Q: What chemical problem does this site pose for a binder?

A: It mixes nonpolar side chains, which favor burial, with acidic ones, which need water or polar partners. A minibinder for this surface of ribosomal protein L39E from Negativicoccus succinicivorans has to accommodate both. All structures and binding outcomes here are computed, not measured.

Q: The target sequence is: MAGNRDLIDGVSAALYNAFGVPVYTDFQRQNAIFPCFFIERITHGEEQELDRRYWRTNHFDIHYFATRDGVDIDTLELTDIADTMTLVLEYIDVGGALVRGERMEWRETDGVLHFYISYDFHIMRPREKVENMQTLDAKGRVNDGNKEN

The starting binder is: RKRLRRILTRVFKQLREKAVAMAEAENGSDSEIARAIRENDEGLFAFMREYMPRKHRILRKLRRRAQ

Predicted complex (target, then binder):
């Protein structure tokens, strides 16, 4: 079953493999190397849909910092970064399964690119796996379906 | 420009690998589609145009800007 750590690792790997810059999940500006990304999970949720099938939702705000202090920003560069993020984050590998990113949007605020994306997927709890595959299935296995590893 | 080109080199590699995996999952290994994707960028673009039209548009824009 794909957990929150597998999801964050999948996002981080996709970004690093494309951009070759540091990707932080615990950001401390004084120690950071620029340019870089910072992955912030804004929200997560889980709700039962039908029978043992649950729907998990994960919203991320992925920051891209071109410079330490937010000056000397090439606006066209940020647009190219956002376009590239759209390409590489739509399908990521989470625990060996592809998970689709949705509701991508971005904006620039004070020289920082904010890229918003959601990764939502179905999980199955204590039942045989009879499941449709809209999300290329990050296979649920256990009956707890929460964000535990 | 030079940074964008390096990024796109990595991105093309990733997209090609994913597209081959998708084509093989749909059509079996050794498919003509998967082989076309492996051989050149035009095979990849043809696959993306049909199955990932938004990504195809973005990738073309980025490639143009990197040139």
């Amino acid at each position: 079953m794909a957990g929150n750590r597998d999801l964050i690792d999948g996002v981080s790997a996709a970004l690093y493999n494309a951009f070759g810059v540091p990707v932080y999940t615990d950001f401390q500006r004084q120690n950071a190397i620029f340019p870089c990304f910072f992955i912030e999970r804004i929200t997560h949720g889980e709700e039962q849909e039908l029978d043992r099938r649950y729907w998990r939702t994960n919203h991320f705000d992925i920051h891209y910092f071109a410079t330490r202090d937010g000056v000397d920003i090439d606006t066209l560069e940020l647009t190219d970064i956002a376009d590239t993020m759209t390409l590489v984050l739509e399908y990521i590998d989470v625990g060996g399964a592809l998970v689709r990113g949705e509701r991508m949007e971005w904006r620039e605020t004070d020289g920082v690119l904010h890229f918003y994306i959601s990764y939502d997927f179905h999980i199955m709890r204590p039942r045989e796996k009879v499941e449709n595959m809209q999300t290329l299935d990050a296979k649920g296995r256990v009956n707890d379906g929460n964000k535990e590893n | 420009r030079k940074r964008l080109r390096r990024i796109l080199t990595r991105v093309f590699k990733q997209l090609r690998e994913k597209a081959v995996a998708m084509a093989e999952a749909e059509n079996g290994s050794d498919s003509e589609i998967a082989r076309a994707i492996r051989e050149n960028d035009e095979g990849l673009f043809a696959f993306m145009r049909e199955y990932m039209p938004r990504k195809h548009r973005i990738l073309r824009k980025l490639r143009r800007r990197a040139q």

How do they meet?

A: Binder helix 1 lies against target Asn17, Ala18, Phe19 and Val88. Helix 4 covers target Leu87 and forms salt bridges with its acidic neighbors Asp80, Asp83 and Glu90.

Q: Call the best binder so far the parent sequence. Does R10N leave binding better or worse?

A: Better, by prediction, so it enters the parent sequence. Arg10 simply rests on target Ala18. Asn10 keeps that contact and hydrogen-bonds to the target backbone at Asn17 and Ala18, which plausibly anchors helix 1.

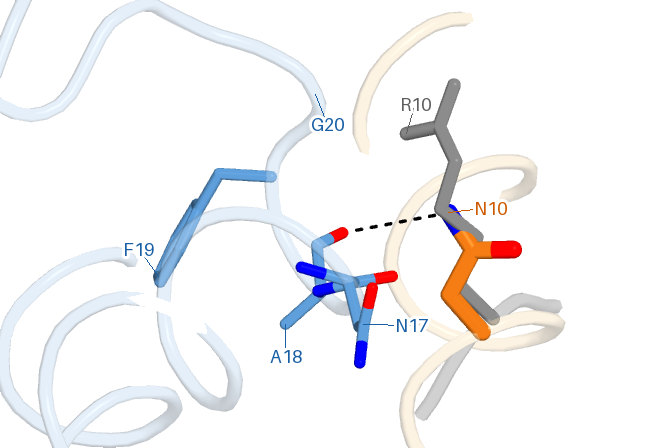
R10N beside target Asn17, Ala18 and Phe19, with the old side chain gray, the new one orange and target residues blue. These views use one predicted model apiece and draw its polar contacts as dashes; a bond that most other predictions lack is treated as absent in the text.

Q: Assume N10E+L59V is introduced. Is binding predicted to drop?

A: Yes, steeply, and no reliable complex emerges. Glutamate cannot donate Asn10's hydrogen bonds, and valine has less reach than Leu59 toward target Leu87. Either could be responsible.

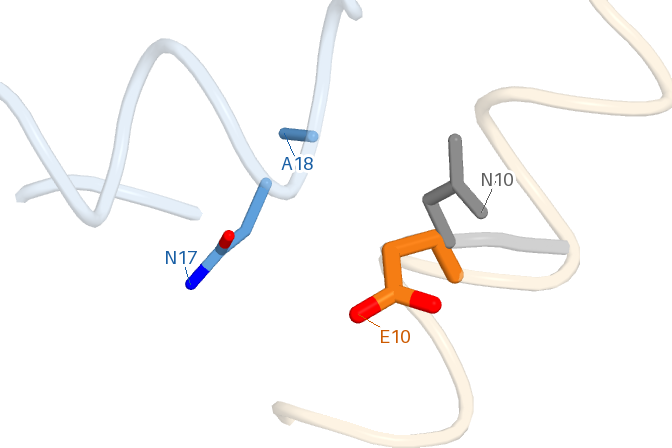
N10E near target Asn17 and Ala18.

Q: Is binding better after I58R+K61R, or not?

A: Not. It's predicted to be far worse, with no dependable placement. Binder Ile58 lies against target Asp83, Thr86 and Leu87, where a charge may be hard to bury, but Lys61, which pairs with that aspartate, changes too.

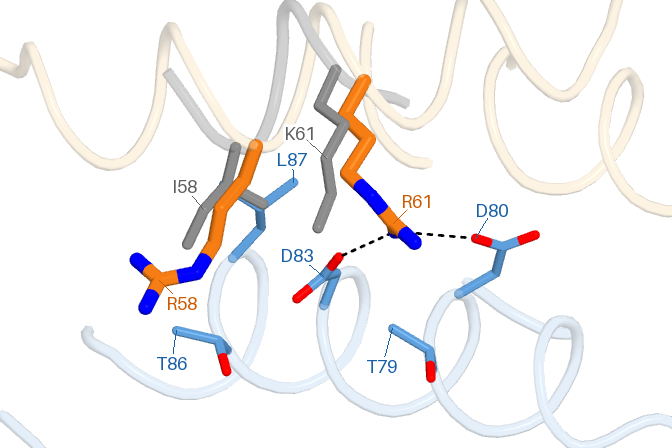
I58R+K61R near target Asp83, Thr86 and Leu87.

Q: Consider K61R alone. Does it raise, lower or preserve binding?

A: It lowers predicted binding, though less than the pair, suggesting that I58R adds harm. Both lysine and arginine form a salt bridge with target Asp83, so the contacts don't explain this loss.

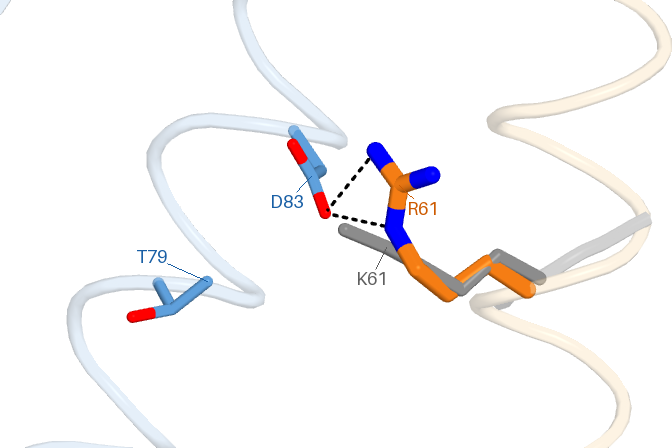
K61R near target Thr79 and Asp83.

Q: Tell me whether Q14Y binds better or worse than the parent sequence.

A: Worse, as modelled. Tyrosine trades glutamine's hydrogen bond to the target's Ala14 backbone for bonds to its Val88 and Tyr91 backbone. Binder Lys18 loses those same bonds, and binder Met22 leaves target Tyr91, so the ring may displace useful neighbors.

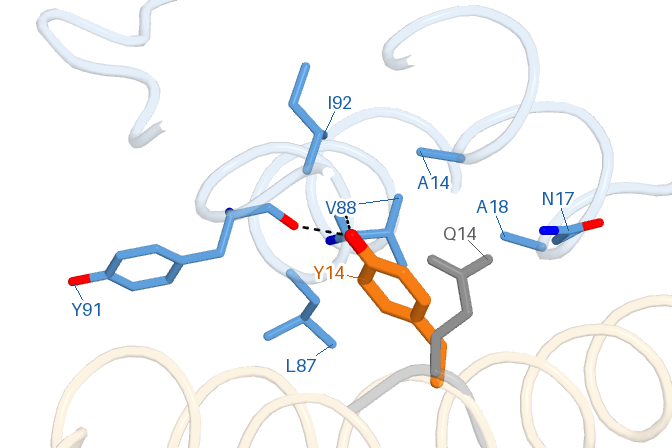
Q14Y among target Ala14, Val88 and Tyr91.

Q: With L15D+K61Q, is binding expected to drop?

A: Yes, a large drop is predicted, and the binder's position becomes uncertain. This candidate puts a charge where Leu15 grazes target Leu87 and removes the lysine paired with target Asp83.

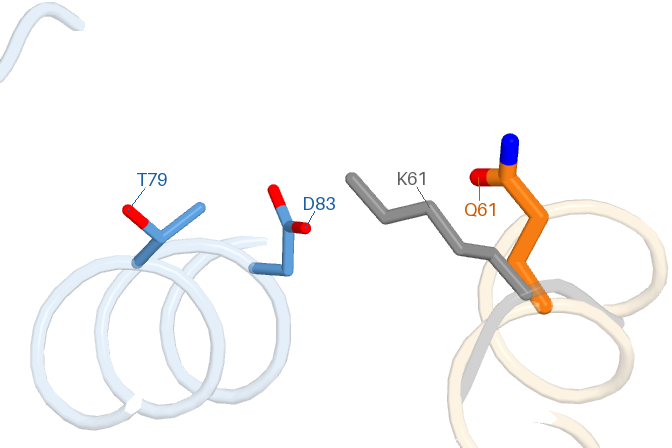
K61Q near target Thr79 and Asp83.

Q: Is binding better after K18S+M22V?

A: No, it's predicted to be worse. Lys18 bonds to the target backbone and lies along target Tyr91 and Leu98, while Met22 also meets that tyrosine. Neither shorter replacement keeps a stable contact, so reach probably matters.

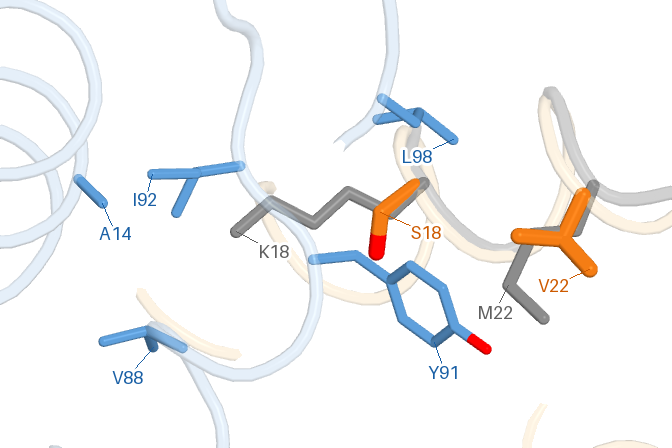
K18S+M22V near target Val88, Tyr91 and Leu98.

Q: Does Q14I+K61M raise, lower or preserve binding?

A: It lowers computed binding. Ile14 touches target Asn17 and Ala18 but lacks glutamine's hydrogen bond, and Met61 only brushes target Asp83. Binder Arg65 picks up that acid, apparently without making up for these losses and reduced packing on target Leu87 and Tyr91.

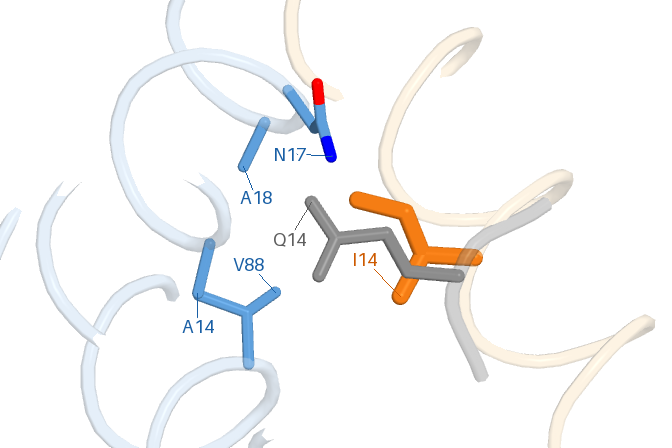
Q14I near target Ala14, Asn17 and Ala18.

Q: Does N10A+R65L leave binding better or worse?

A: Worse, by prediction. Ala10 still meets target Ala18 but loses the backbone hydrogen bonds, and Leu65 gives up the salt bridge to target Asp80. Both polar losses may contribute.

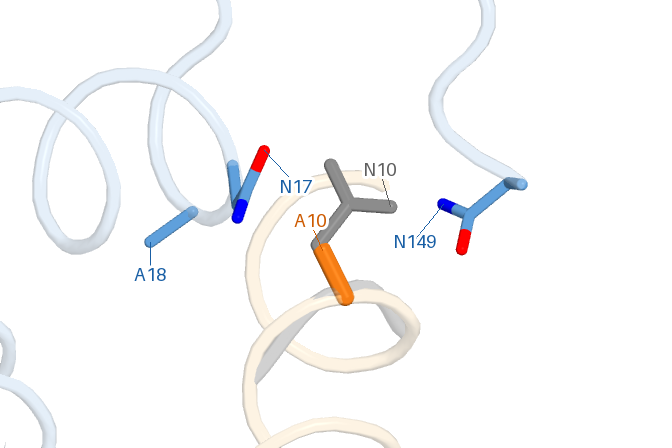
N10A near target Asn17 and Ala18.

Q: Assume Q14N is introduced. Is binding predicted to drop?

A: Yes, sharply, with no trustworthy pose. Gln14 reaches both the target's Ala14 backbone and its Val88. The same amide on a chain one carbon shorter may be unable to do so.

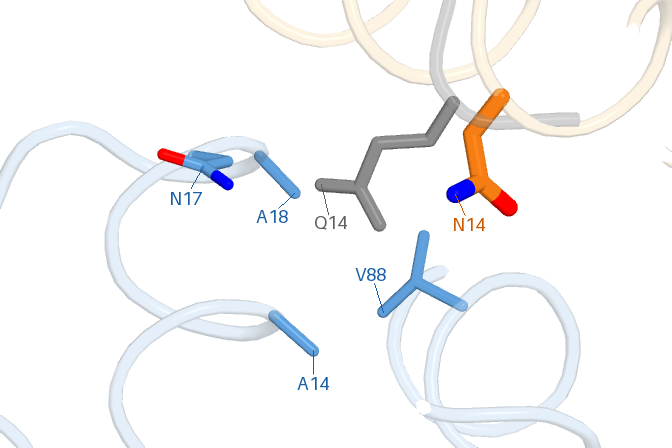
Q14N near target Ala14 and Val88.

Q: Is binding better after K61Q alone, or not?

A: Not. It's modelled as worse. Gln61 loses hold of target Asp83, although binder Arg65 steps in. The decline is smaller than with L15D+K61Q, which suggests the added aspartate has its own cost.

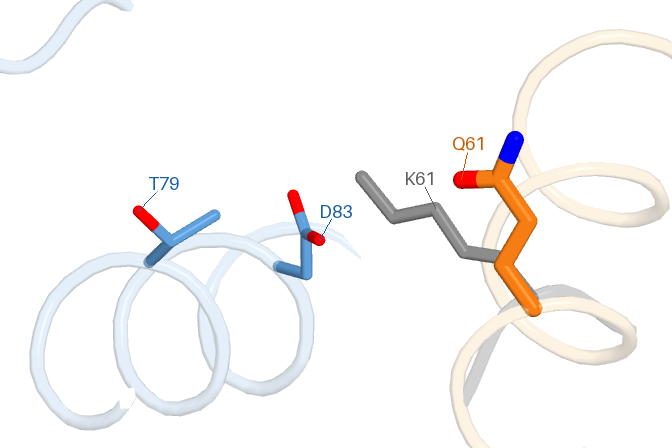
K61Q beside target Thr79 and Asp83.

Q: Consider A21V+L62Y. What happens to binding?

A: It's predicted to fall. Val21 gains packing on target Leu98. Tyr62 hydrogen-bonds to target Asp80 and Asp83 but loses leucine's contact with target Thr84, and binder Arg65 stops packing against Asp80. The new bonds may not repay a poorer fit, though neither mutation is isolated.

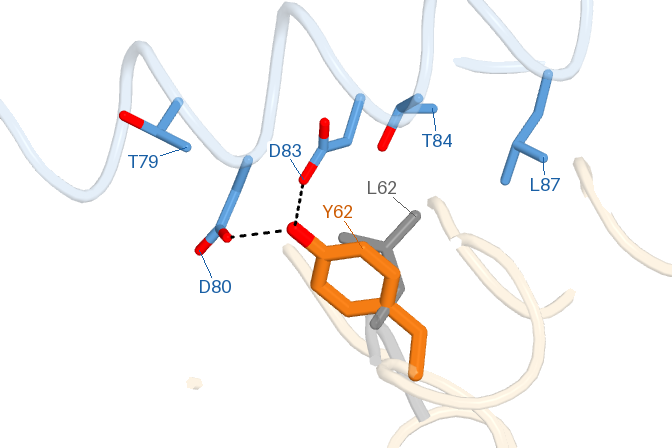
L62Y among target Asp80, Asp83 and Thr84.

Q: Tell me whether V11Y+R65W binds better or worse.

A: Far worse in the prediction, with no convincing arrangement. Val11 nestles against target Leu87 and Val88, where tyrosine may not fit, and tryptophan cannot replace Arg65's salt bridge.

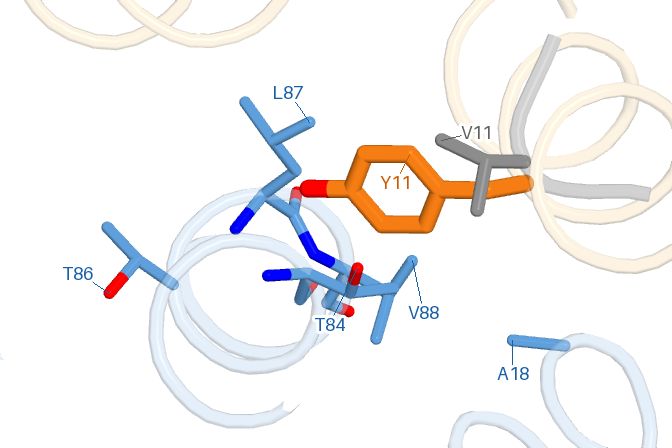
V11Y, laid onto the parent sequence's pose, near target Leu87 and Val88.

Q: Would I7R+R65I make binding drop?

A: Yes, it's predicted to. Arg7 keeps isoleucine's contact with target Phe19 and adds target Thr84, but Ile65 scarcely reaches target Asp80. The missing salt bridge is again a plausible, unproven cause.

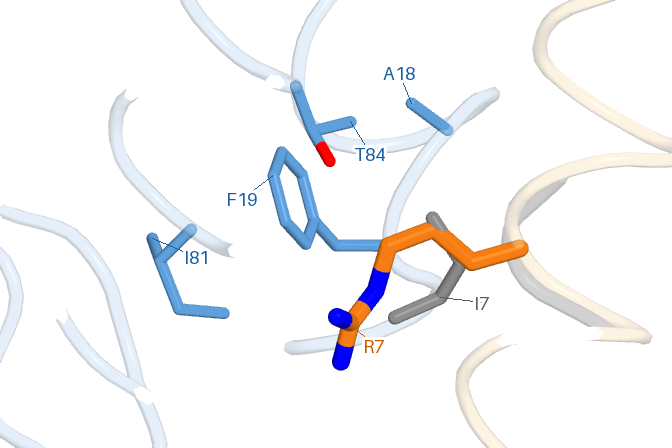
I7R near target Phe19 and Thr84.

Q: Is binding better after A21M, or not?

A: Better, yes, as computed, and it joins R10N in the parent sequence. Alanine hardly reaches target Leu98, whereas methionine settles against it, as binder Met22 now does too. The longer chain probably buries more nonpolar surface.

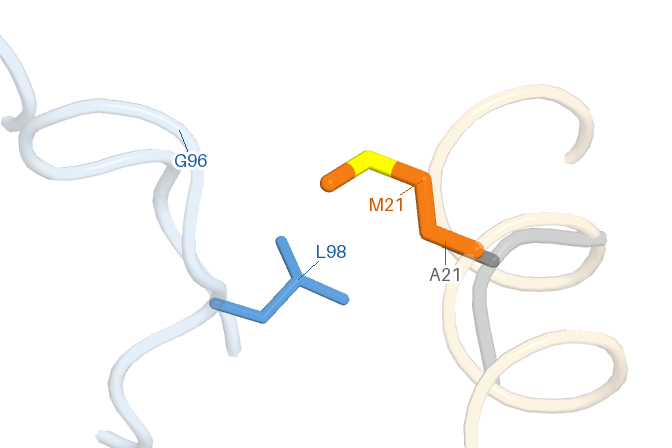
A21M near target Gly96 and Leu98.

Q: Consider K18W+L62Y. Does it raise, lower or preserve binding?

A: It greatly lowers predicted binding, leaving no reliable pose. Bulky rings replace Lys18, which bonds to the target backbone, and Leu62, which fits against target Asp80, Asp83 and Thr84. Crowding at either position is possible.

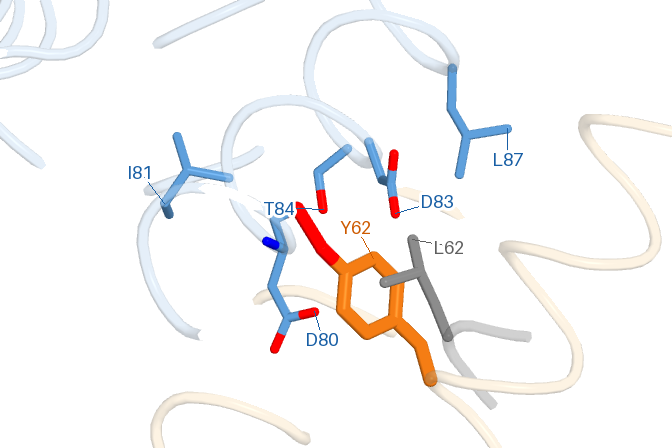
L62Y near target Asp80, Asp83 and Thr84.

Q: Does M22Y leave binding better or worse?

A: Worse, as modelled. Methionine lies against target Tyr91 and Leu98, while the replacement only skims Tyr91. A flexible chain seems to follow this strand surface better than a rigid ring.

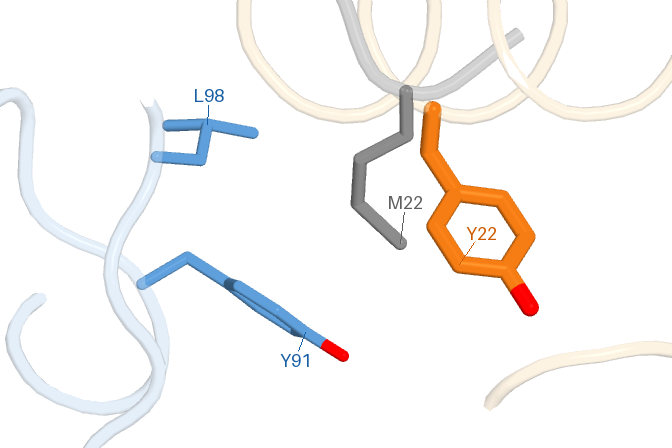
M22Y near target Tyr91 and Leu98.

Q: Assume R3N+K18E is introduced. Is binding predicted to drop?

A: No, it's predicted to stay about level, and the parent sequence stands. Asn3 loses the salt bridge to target Glu77. Glu18 still touches target Tyr91 but loses lysine's backbone bonds and approaches the like charge of target Glu90. Binder Gln14 and Met22 lose contacts too, while binder Lys55 gains a bond to the target's Leu87 backbone. The contacts don't explain this tolerance.

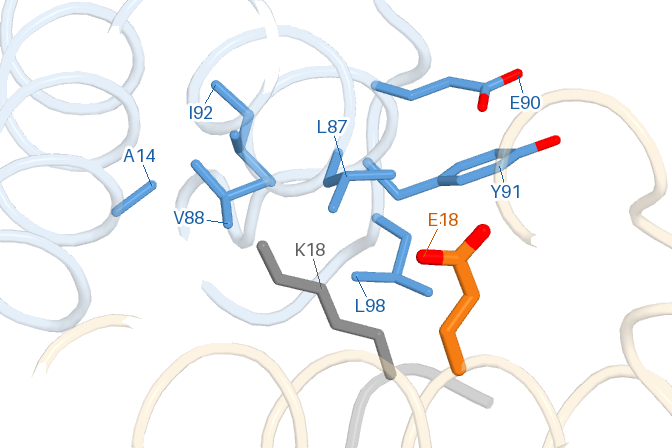
K18E near target Val88, Glu90 and Tyr91.

Q: Is binding better after R3K+K55L, or not?

A: Far better, by prediction, and both mutations are kept. Lys3 preserves the salt bridge to target Glu77. Leu55 retains lysine's packing on target Thr86, Leu87 and Glu90 and adds Tyr91, while binder Arg54 takes over the Glu90 salt bridge. More burial with charge pairing intact may explain the gain, but neither mutation can be credited alone.

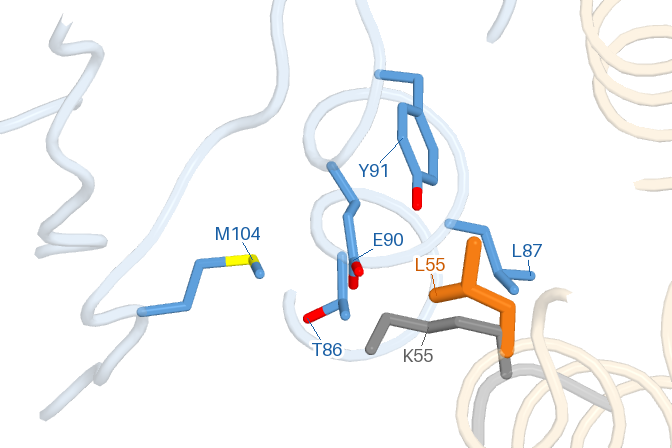
K55L among target Thr86, Leu87, Glu90 and Tyr91.

Q: Which candidate is best overall?

A: The one carrying R3K+R10N+A21M+K55L, which has a confidently modelled interface and is predicted to bind far better than the start. Its sequence is: RKKLRRILTNVFKQLREKAVMMAEAENGSDSEIARAIRENDEGLFAFMREYMPRLHRILRKLRRRAQ

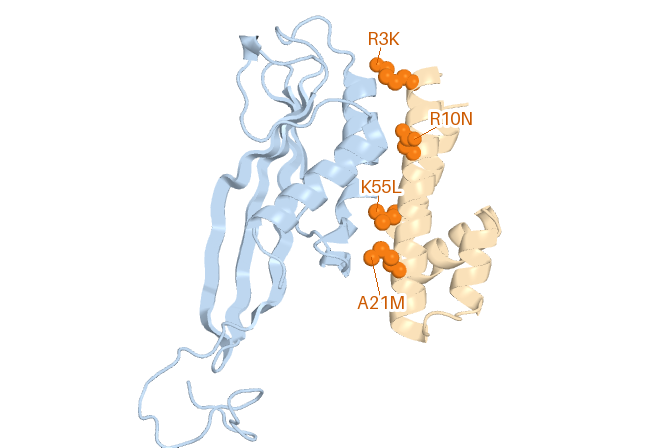
The final complex, with the target pale blue, the binder pale orange and side chains that differ from the start as orange spheres.

Q: What does this target want from a binder?

A: The predictions favor a nonpolar core, with binder Val11, Leu55, Ile58, Leu59 and Leu62 along the target helix bearing Leu87, and binder Ile7 on target Phe19. Flexible methionines at binder positions 21 and 22 extend that cover to target Leu98 and Tyr91.

They also favor amides of suitable length, binder Asn10 and Gln14, against the target backbone, and positive partners for the acids: binder Lys61 for target Asp83, Arg65 for Asp80 and Arg54 for Glu90. Binder Lys3 and Lys18 add polar contacts, though one candidate holds level without either positive charge.

They disfavor replacing binder Gln14 or Lys61, even conservatively, and putting tyrosine at 22. On the less direct evidence of paired mutations, they also disfavor charges at binder positions 15 and 58, large rings at 11, 18 and 62, shortening 18 and 22 together, and losing the charge at 65.